# Antibody Fv variants against RNA polymerase subunit alpha

The target is DNA-directed RNA polymerase subunit alpha from Planctomycetota.

Target sequence: MPRIPLNSVDQQHDDLLAKLEMSTAEIGLTVRTTNCLEEKGIFTVRDLLNCTPADLLSISNFGEKTLDEVYSALEGVGFYRHTRQLARATAVAV

Starting Fv, numbered sequentially along each chain: VH: EVQLVESGAEVKKPGSSVKVSCKASGDNFKFYSISWVRQAPGQGLEWMGGIIPIIGKINYAQKFQGRVTITADESTSTAYMELSSLRSEDTAVYYCARSIDDYNYNGEGYYTMAVWGQGTTVTVSS VL: QSALTQPASVSGSLGQSVTISCTGSSSNIGFRGSVSWYQQHPGKAPNLMIYDTNRASGVSNRFSGSKSGNTASLTISGLQAEDEADYYCSSLGDDYRGVFGGGTKLTVL

Modelled complex:
């Protein structure tokens, strides 16, 4: 499998598009959490990113711990809730 | 070196609508968000709403819900904000702003306002 | 529903440090929302200075941001004449609707 040590903008965007279509189960959410989300029509990462924290907290039996589970899973595939400054460009040799 | 270029100044009568455009230079328009912020003379900044084309999300400030429509045309790299039922208190400079350069594409990063247009003055007078 | 509250003005002498506060509520700053800071010189568009815990590209390390509970702070050290401007905080609510504070005029003495 080829590795691309320099991520171009196009590669990052292709990776983003692929990640947006991942299911809630594919990012490691529990069956309980996935069922809660699917009951409300939330099936993919794209769907999750369209929800606000308030939207998610309005789901029955979906509290702060479940919200934290969702955000941790999203971070696991590269969607950080808080903005991060990235230093990868400084590590690239010319 | 992204630049946002907004449409020209508008003078409008009360009850009419205005549509401001915001053209982004550079590539990959759909992977960034565009926010709309206004500033009345001598007043502070007021967030109106924003659009995140790649995930299909549009958010509006509650104050403007029902009067504002935000759209984007990816083929021309242009976002639009239309404000209807104009009143004299809508006289302001209207800015568009693009999110940060952040290749992690995080959810809250889409609500940053890193690159700003020059502003469009809209004057509503009878 | 609460707007973000900033002092109307702050002042400091050249070379000193100043801190601008931004107080919100549990539904915005206190709801784990990121806080951003914007600088605006007269007649110009705003500039992003701080987003969450990061400085925007090209921003001097004299600028730093912090957050505790419902309050965020922008600290500007080694004040320079060009720091004289209006400063706005911004945050997201739990409904992902943005809000700005009322703005703070910084005067450099």
């Amino acid at each position: 499998m080829p590795r691309i040590p320099l991520n171009s903008v196009d590669q990052q965007h292709d990776d983003l598009l692929a990640k947006l279509e991942m299911s809630t189960a594919e990012i490691g959410l529990t069956v309980r959490t996935t069922n809660c989300l699917e009951e409300k029509g939330i099936f993919t990462v794209r769907d999750l990113l369209n929800c606000t924290p308030a939207d998610l907290l309005s789901i029955s039996n979906f509290g702060e711990k479940t919200l934290d589970e969702v955000y941790s899973a999203l971070e696991g595939v590269g969607f950080y809730r808080h903005t991060r400054q990235l230093a990868r460009a400084t590590a690239v040799a010319v | 070196e992204v630049q946002l270029v907004e449409s020209g100044a508008e003078v409008k009568k009360p009850g009419s609508s205005v549509k401001v455009s915001c053209k982004a230079s550079g590539d990959n328009f759909k992977f960034y968000s565009i926010s709309w912020v206004r500033q009345a003379p001598g007043q502070g900044l007021e967030w109106m709403g924003g659009i995140i084309p790649i995930i299909g999300k549009i958010n509006y400030a509650q104050k403007f819900q029902g009067r504002v429509t935000i759209t984007a045309d990816e083929s021309t790299s242009t976002a639009y904000m239309e404000l209807s039922s104009l009143r004299s208190e809508d006289t302001a400079v209207y800015y568009c702003a693009r999110s940060i350069d952040d290749y992690n594409y995080n959810g809250e990063g889409y609500y940053t306002m890193a690159v700003w247009g020059q502003g469009t003055t809209v004057t509503v007078s009878s | 529903q609460s707007a973000l509250t900033q002092p109307a003005s702050v002042s400091g002498s050249l070379g000193q440090s100043v801190t601008i506060s931004c107080t919100g509520s549990s539904s915005n700053i206190g709801f784990r929302g990121s806080v951003s800071w914007y600088q605006q010189h007269p007649g110009k568009a705003p500039n992003l200075m701080i987003y969450d815990t990061n400085r925007a590209s090209g921003v001097s390390n004299r600028f730093s941001g912090s957050k505790s509970g419902n309050t965020a702070s922008l600290t500007i050290s080694g004040l320079q004449a060009e720091d004289e401007a209006d400063y706005y905080c911004s945050s997201l609510g739990d409904d992902y609707r943005g809000v700005f504070g009322g703005g703070t005029k910084l005067t450099v003495l």

All structures and binding effects here are computed, and would need experiments to confirm them.

## The loops facing target Asn50, Thr52 and His82

The first variant has asparagine in place of heavy-chain Lys57 and glycine in place of light-chain Asp52, and predicted binding worsens. In the template, meaning the best design so far, Lys57 lies against target Asn50 and hydrogen-bonds to its backbone, while Asp52 rests on target His82. Either loss could matter, but the variant cannot be placed reliably. The starting design remains the template.

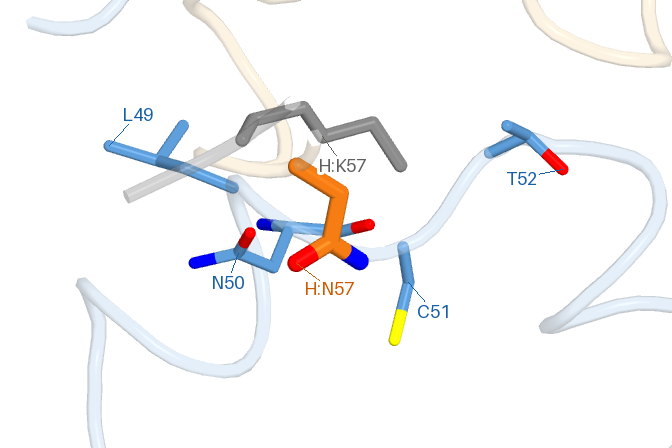
Asparagine (orange) in place of heavy-chain Lys57 (gray), overlaid on the template's pose, with target Leu49, Asn50, Cys51 and Thr52 (blue). Each close-up shows one of several predicted models, with close polar atoms joined by dashes; the discussion ignores those that don't recur across predictions.

The variant with leucine in place of light-chain Asp95 is modelled as a weaker binder. Asp95 only grazes target Thr52 and Ala54, and leucine's position is uncertain, so the contacts do not explain the decline.

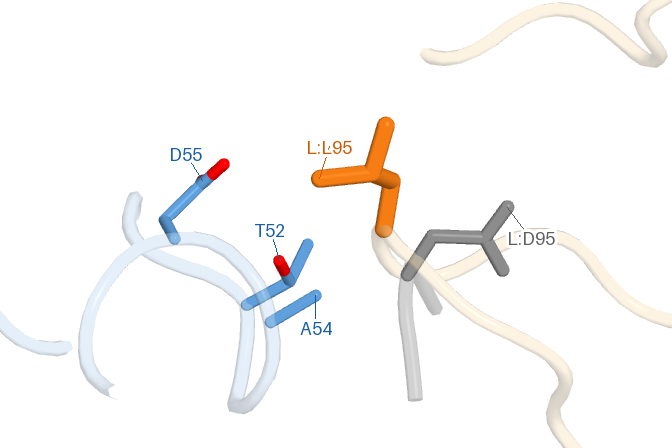
Leucine in place of light-chain Asp95, overlaid on the template's pose, with target Thr52, Ala54 and Asp55.

## Around target Leu17 and Leu20

Arginine in place of heavy-chain Ile54 makes for a far worse predicted binder. This CDR-H2 isoleucine packs against target Leu17, and its backbone hydrogen-bonds to target Arg46. No dependable structure emerges, but a long, charged side chain plausibly suits this leucine-rich surface poorly.

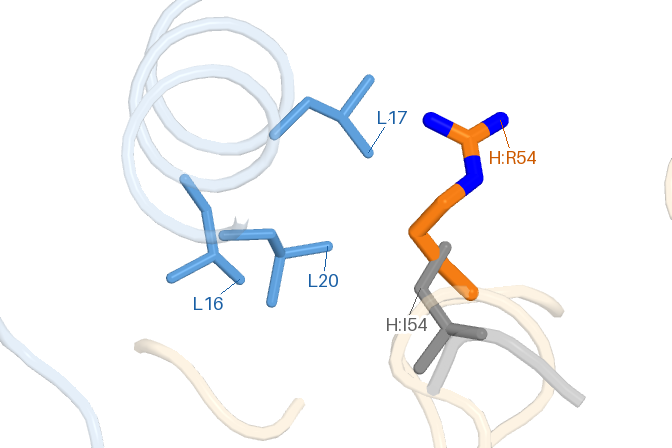
Arginine in place of heavy-chain Ile54, with target Leu16, Leu17 and Leu20.

With leucine in place of heavy-chain Phe31, the complex is predicted to be less tight than the template's. The CDR-H1 ring lies against target His13 and Leu17. Leucine is also hydrophobic, so the ring's breadth may be what is missed, although the new pose is unresolved.

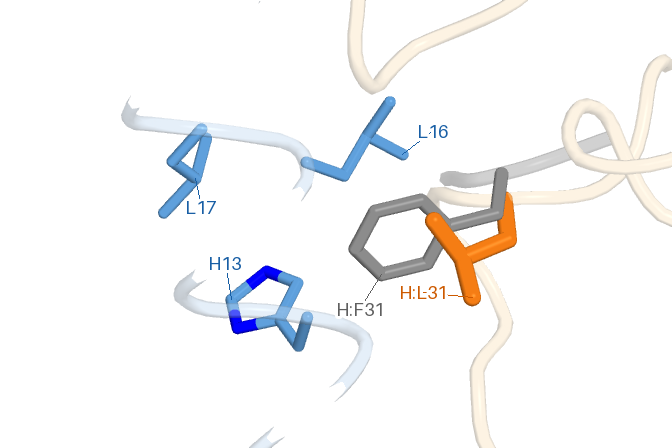
Leucine in place of heavy-chain Phe31, with target His13, Leu16 and Leu17.

Next comes asparagine in place of heavy-chain Ile55: computed binding worsens sharply. Ile55 nestles against target Leu20 and Leu49, with a hydrogen bond from its backbone to target Asn50. The variant has no trustworthy pose, but an amide would probably give up water beside these leucines and gain little in return.

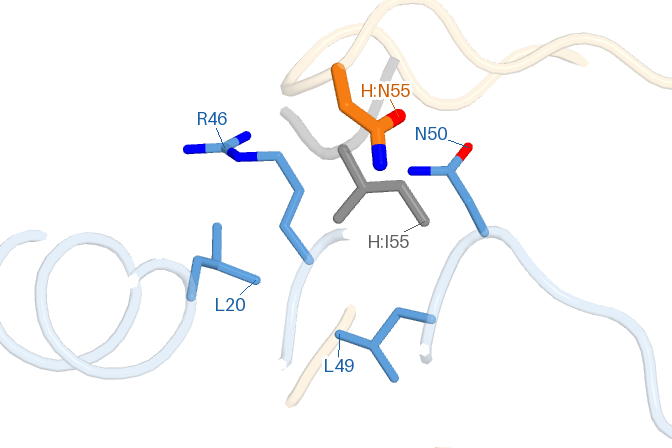
Asparagine in place of heavy-chain Ile55, overlaid on the template's pose, with target Leu20, Arg46, Leu49 and Asn50.

A variant with valine in place of heavy-chain Phe31 and glycine in place of light-chain Arg32 behaves as a poorer binder in the model. It removes both the ring on target His13 and Leu17 and the side chain that forms salt bridges with target Glu64 and Asp68. Arg32 also sits near the like charge of target Arg81, so its role may be mixed. The new arrangement is uncertain, and neither mutation can be singled out.

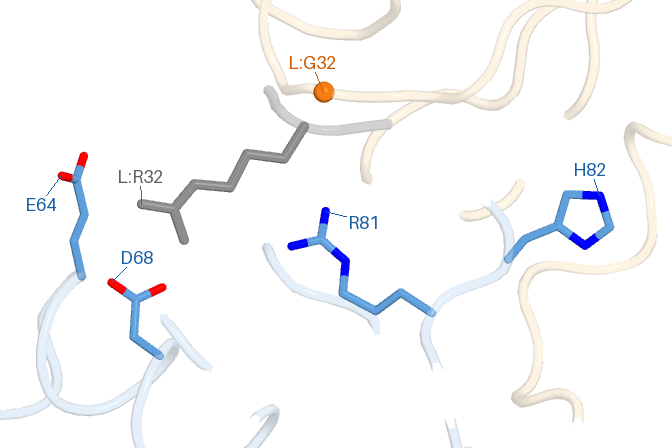
Glycine in place of light-chain Arg32, with target Glu64, Asp68, Arg81 and His82.

## The CDR3 tyrosines

Valine in place of heavy-chain Tyr110 leaves predicted binding about the same. Tyr110 only brushes target Leu16, and valine makes no lasting contact. The pose shifts and heavy-chain Asn104 leaves target Tyr80, suggesting that neither this contact nor the Tyr110 ring contributes much. The template keeps tyrosine.

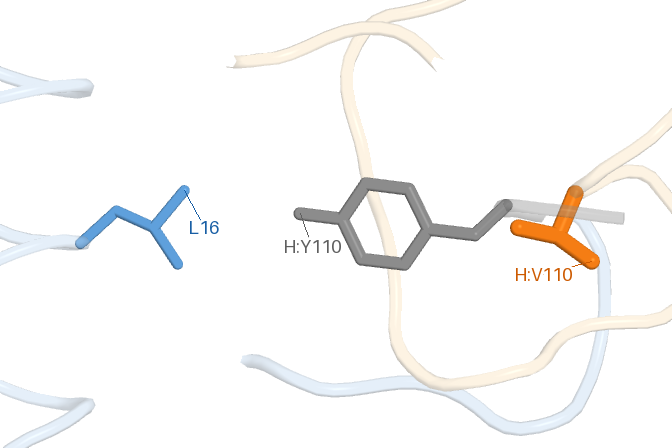
Valine in place of heavy-chain Tyr110, with target Leu16.

The complex with asparagine in place of light-chain Tyr96 is expected to be about as tight as the template's. Tyrosine covers target Thr52 and Pro53, whereas asparagine reaches only Thr52. The proline contact appears dispensable, and the mutation is not carried forward.

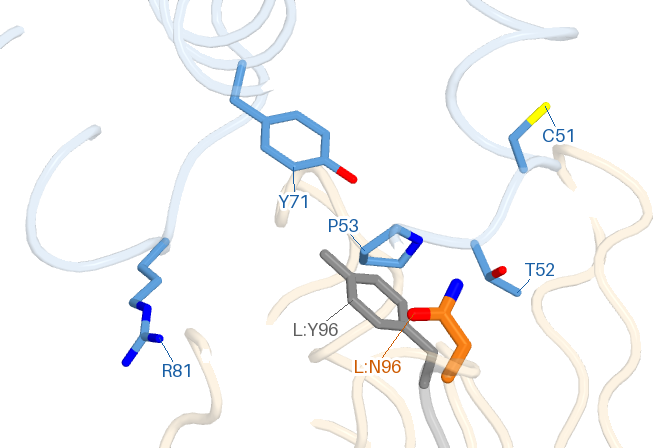
Asparagine in place of light-chain Tyr96, with target Cys51, Thr52 and Pro53.

## CDR-H2 and CDR-H1 along the target helices

For serine in place of heavy-chain Ile55 together with serine in place of light-chain Asn54, predicted binding worsens. The mutations remove a hydrophobic side chain from target Leu20 and Leu49 and an amide that hydrogen-bonds to the backbone of target Thr83. This fits a need for nonpolar bulk at position 55, though the paired change and an unreliable pose leave the cause open.

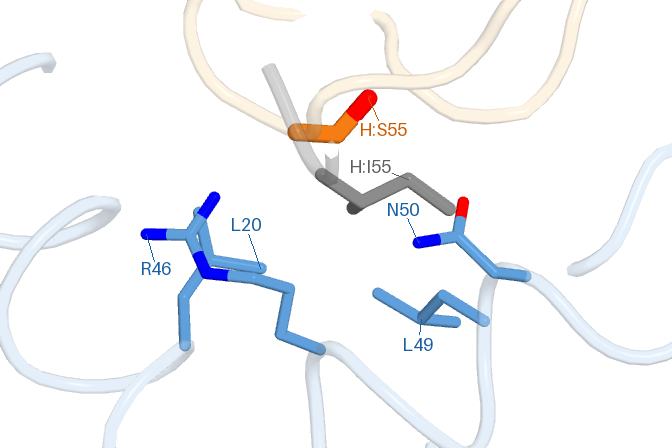
Serine in place of heavy-chain Ile55, with target Leu20, Arg46, Leu49 and Asn50.

The variant with arginine in place of heavy-chain Lys57 is modelled as an improved binder. Lysine hydrogen-bonds to the backbone of target Asn50. Arginine still lies against Asn50, but bonds to the backbone of target Leu49 while its own backbone bonds to Asn50. Its longer reach and multiple hydrogen-bond donors probably suit the carbonyls at this helix end. This variant becomes the template.

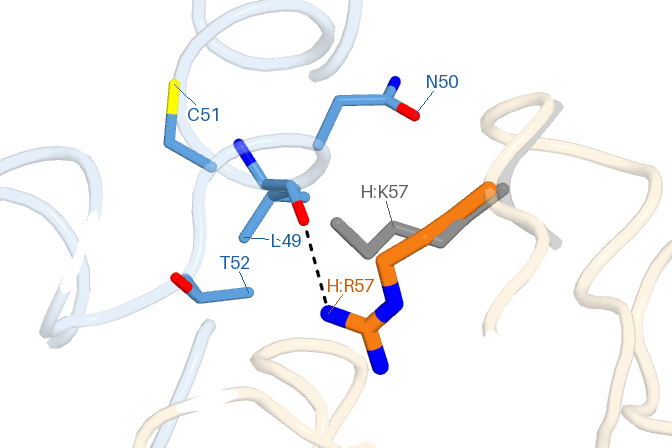
Arginine in place of heavy-chain Lys57, with target Leu49, Asn50, Cys51 and Thr52.

Valine in place of heavy-chain Ile54 makes for a far better predicted binder. Where isoleucine presses on target Leu17, valine only skims target Leu16, Leu17, Leu20 and Arg46. The pose shifts, heavy-chain Glu108 stops packing against target Arg81, and light-chain Arg32 loses its backbone hydrogen bond to target His82. These losses do not explain the gain; perhaps the smaller side chain lets the loop settle more comfortably. Val54 joins Arg57 in the template.

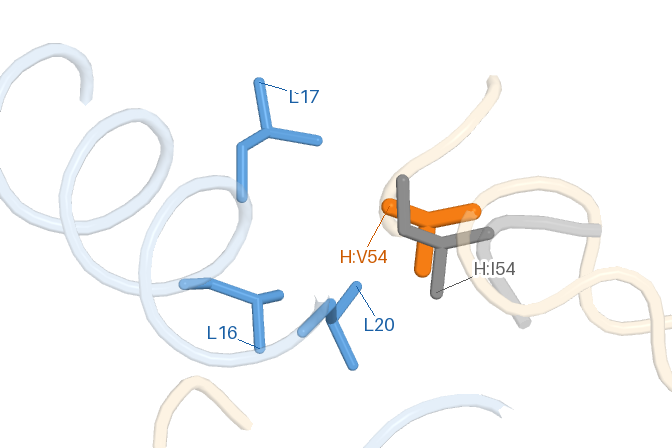
Valine in place of heavy-chain Ile54, with target Leu16, Leu17 and Leu20.

With histidine in place of heavy-chain Phe31, the complex is computed to be much less tight than the template's. Phenylalanine now spans target His13, Leu16 and Leu17. Histidine keeps His13 and Leu17 and adds a hydrogen bond to His13, but loses Leu16. The shifted pose gains contacts elsewhere, including heavy-chain Ile100 on target Thr83, without compensating. Taken with the leucine variant, this suggests that the site prefers a side chain both aromatic and nonpolar.

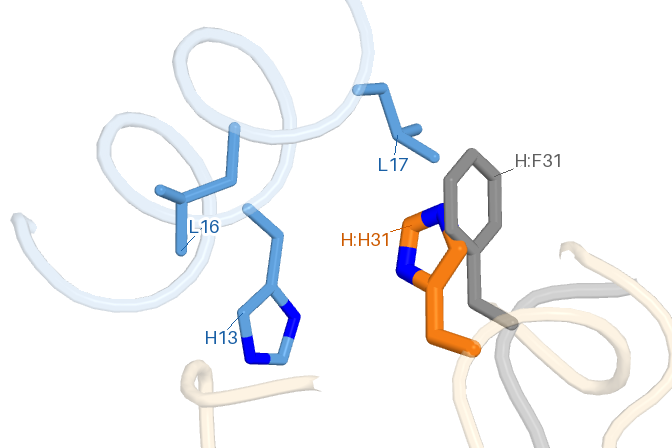
Histidine in place of heavy-chain Phe31, with target His13, Leu16 and Leu17.

When glutamine in place of heavy-chain Ile55 accompanies tryptophan in place of heavy-chain Asn104, predicted binding falls steeply. Glutamine trades packing against target Leu20 and Leu49 for hydrogen bonds to target Asn50 and the Leu49 backbone. As the pose changes, position 104 moves from target Tyr80 and Arg88 to target Lys19 and Phe79. Tryptophan may share the blame, but every variant with a polar residue at 55 has fared worse.

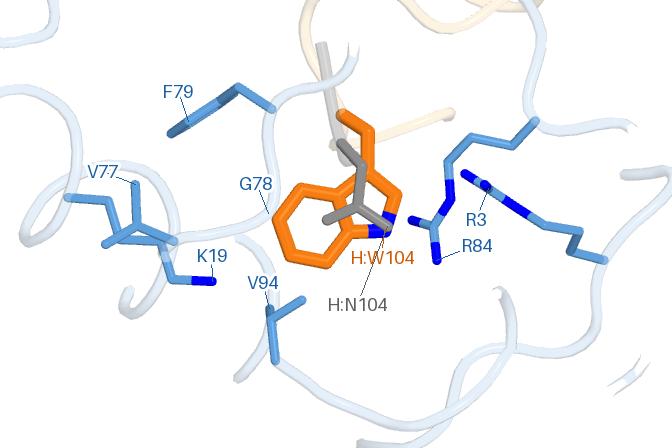
Tryptophan in place of heavy-chain Asn104, with target residues including Lys19, Gly78 and Phe79.

## The target loop around Arg81 and the neighbouring helices

The variant with methionine in place of light-chain Phe31 is predicted to bind much like the template. The ring rests on target Pro53, whereas methionine, in a shifted pose, only grazes target Thr83. Light-chain Tyr96 also leaves Pro53, and light-chain Arg32 lets go of target Arg81. This edge seems tolerant of rearrangement, and the template is unchanged.

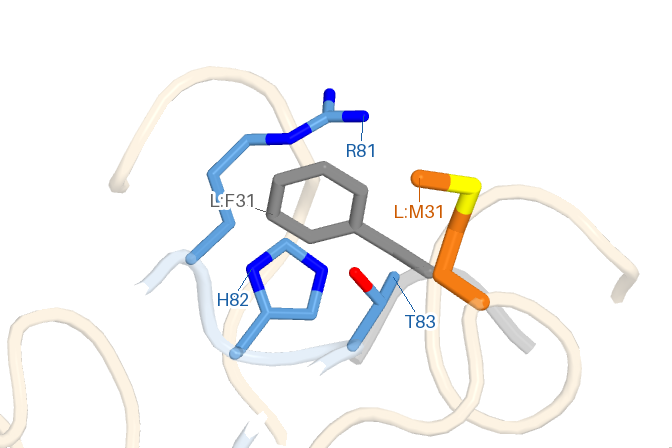
Methionine in place of light-chain Phe31, with the template overlaid on the new pose beside target Arg81, His82 and Thr83.

Lysine in place of heavy-chain Val54 makes for a far weaker binder in the model. Valine's light touch gives way to packing against target Leu17 and a backbone hydrogen bond to target Arg46. The altered pose also restores the salt bridges from light-chain Arg32 to target Glu64 and Asp68. The added contacts do not account for the result; as with arginine at 54, length and charge beside the leucines are the likely cost.

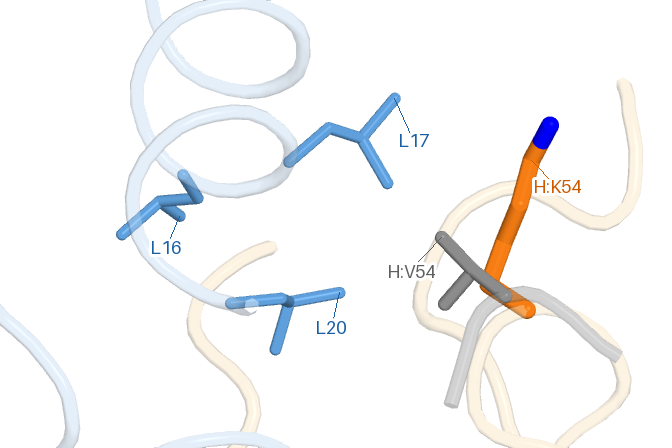
Lysine in place of heavy-chain Val54, with target Leu16, Leu17 and Leu20.

With lysine in place of heavy-chain Arg57 and leucine in place of heavy-chain Asn106, the complex is expected to be far less tight than the template's. Lysine loses arginine's hydrogen bonds and scarcely reaches target Leu49 and Asn50. Asn106 contacts target Tyr80 and Arg81 and bonds to the Tyr80 backbone, whereas leucine lies on target Phe79 in a shifted pose. The earlier comparison at 57 suggests that the reversion contributes, but leucine's share is unknown.

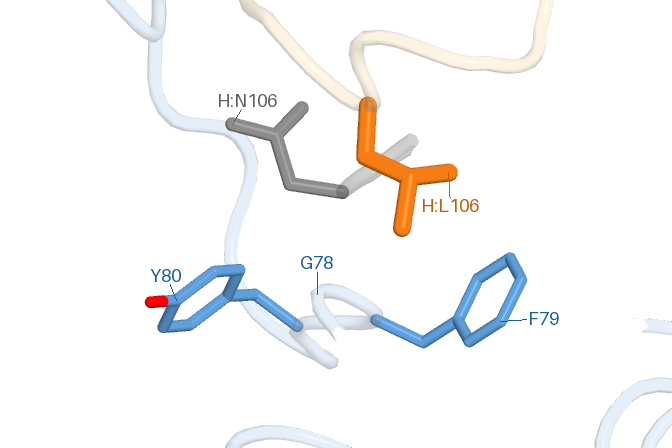
Leucine in place of heavy-chain Asn106, with the template overlaid on the new pose beside target Gly78, Phe79 and Tyr80.

For phenylalanine in place of heavy-chain Tyr103 together with aspartate in place of light-chain Arg32, predicted binding improves. The pose shifts, and the ring at 103 moves from target His13 to target Leu16 and Leu49, a nonpolar setting that may favor losing the hydroxyl. Position 32 exchanges its contacts with target Arg81 for a hydrogen bond from its backbone to target His82, and the charge reversal may ease repulsion near Arg81. Neither mutation is tested alone, and both enter the template.

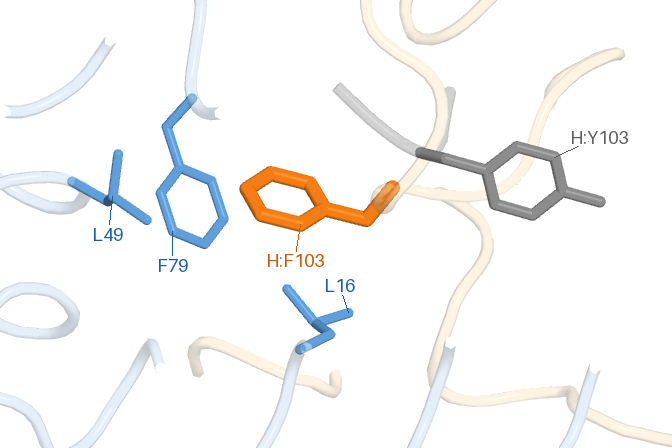
Phenylalanine in place of heavy-chain Tyr103, with the previous template overlaid on the new pose beside target Leu16, Leu49 and Phe79.

## The whole interface

This last template is the best design overall, with a confidently modelled interface and far better predicted binding than the start. It carries heavy-chain Val54, Arg57 and Phe103 and light-chain Asp32.

Final sequence: VH: EVQLVESGAEVKKPGSSVKVSCKASGDNFKFYSISWVRQAPGQGLEWMGGIIPVIGRINYAQKFQGRVTITADESTSTAYMELSSLRSEDTAVYYCARSIDDFNYNGEGYYTMAVWGQGTTVTVSS VL: QSALTQPASVSGSLGQSVTISCTGSSSNIGFDGSVSWYQQHPGKAPNLMIYDTNRASGVSNRFSGSKSGNTASLTISGLQAEDEADYYCSSLGDDYRGVFGGGTKLTVL

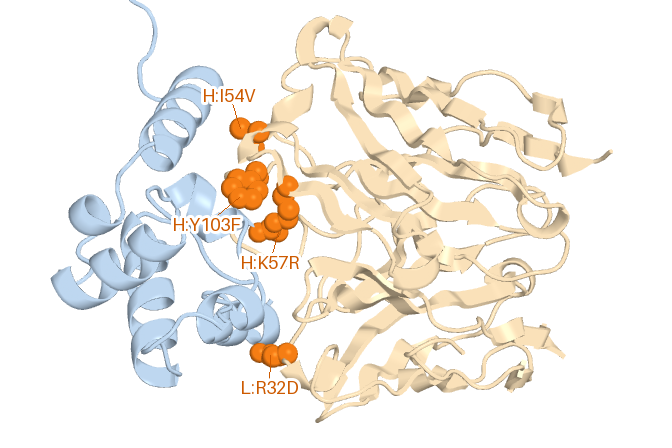
The final complex, with the target pale blue, the binder pale orange and side chains that differ from the start as orange spheres.

The predictions favor nonpolar coverage of target Leu16, Leu17, Leu20 and Leu49. On the heavy chain, that means phenylalanine at 31, isoleucine at 55 and a compact valine at 54, whose backbone bonds to target Arg46 in the final model. Beside this patch, they favor arginine at heavy-chain 57, hydrogen-bonded to target Leu49 and Asn50. Heavy-chain Phe103 and light-chain Asp32 are supported only as a pair, while heavy-chain 110 and light-chain 31 and 96 each tolerate the replacement tried.

The predictions argue against long, positively charged side chains at heavy-chain 54, polar ones at heavy-chain 55, smaller or more polar ones at heavy-chain 31, and leucine at light-chain 95. Around the target's leucines, they favor a well-fitted hydrophobic side chain over an extra hydrogen bond.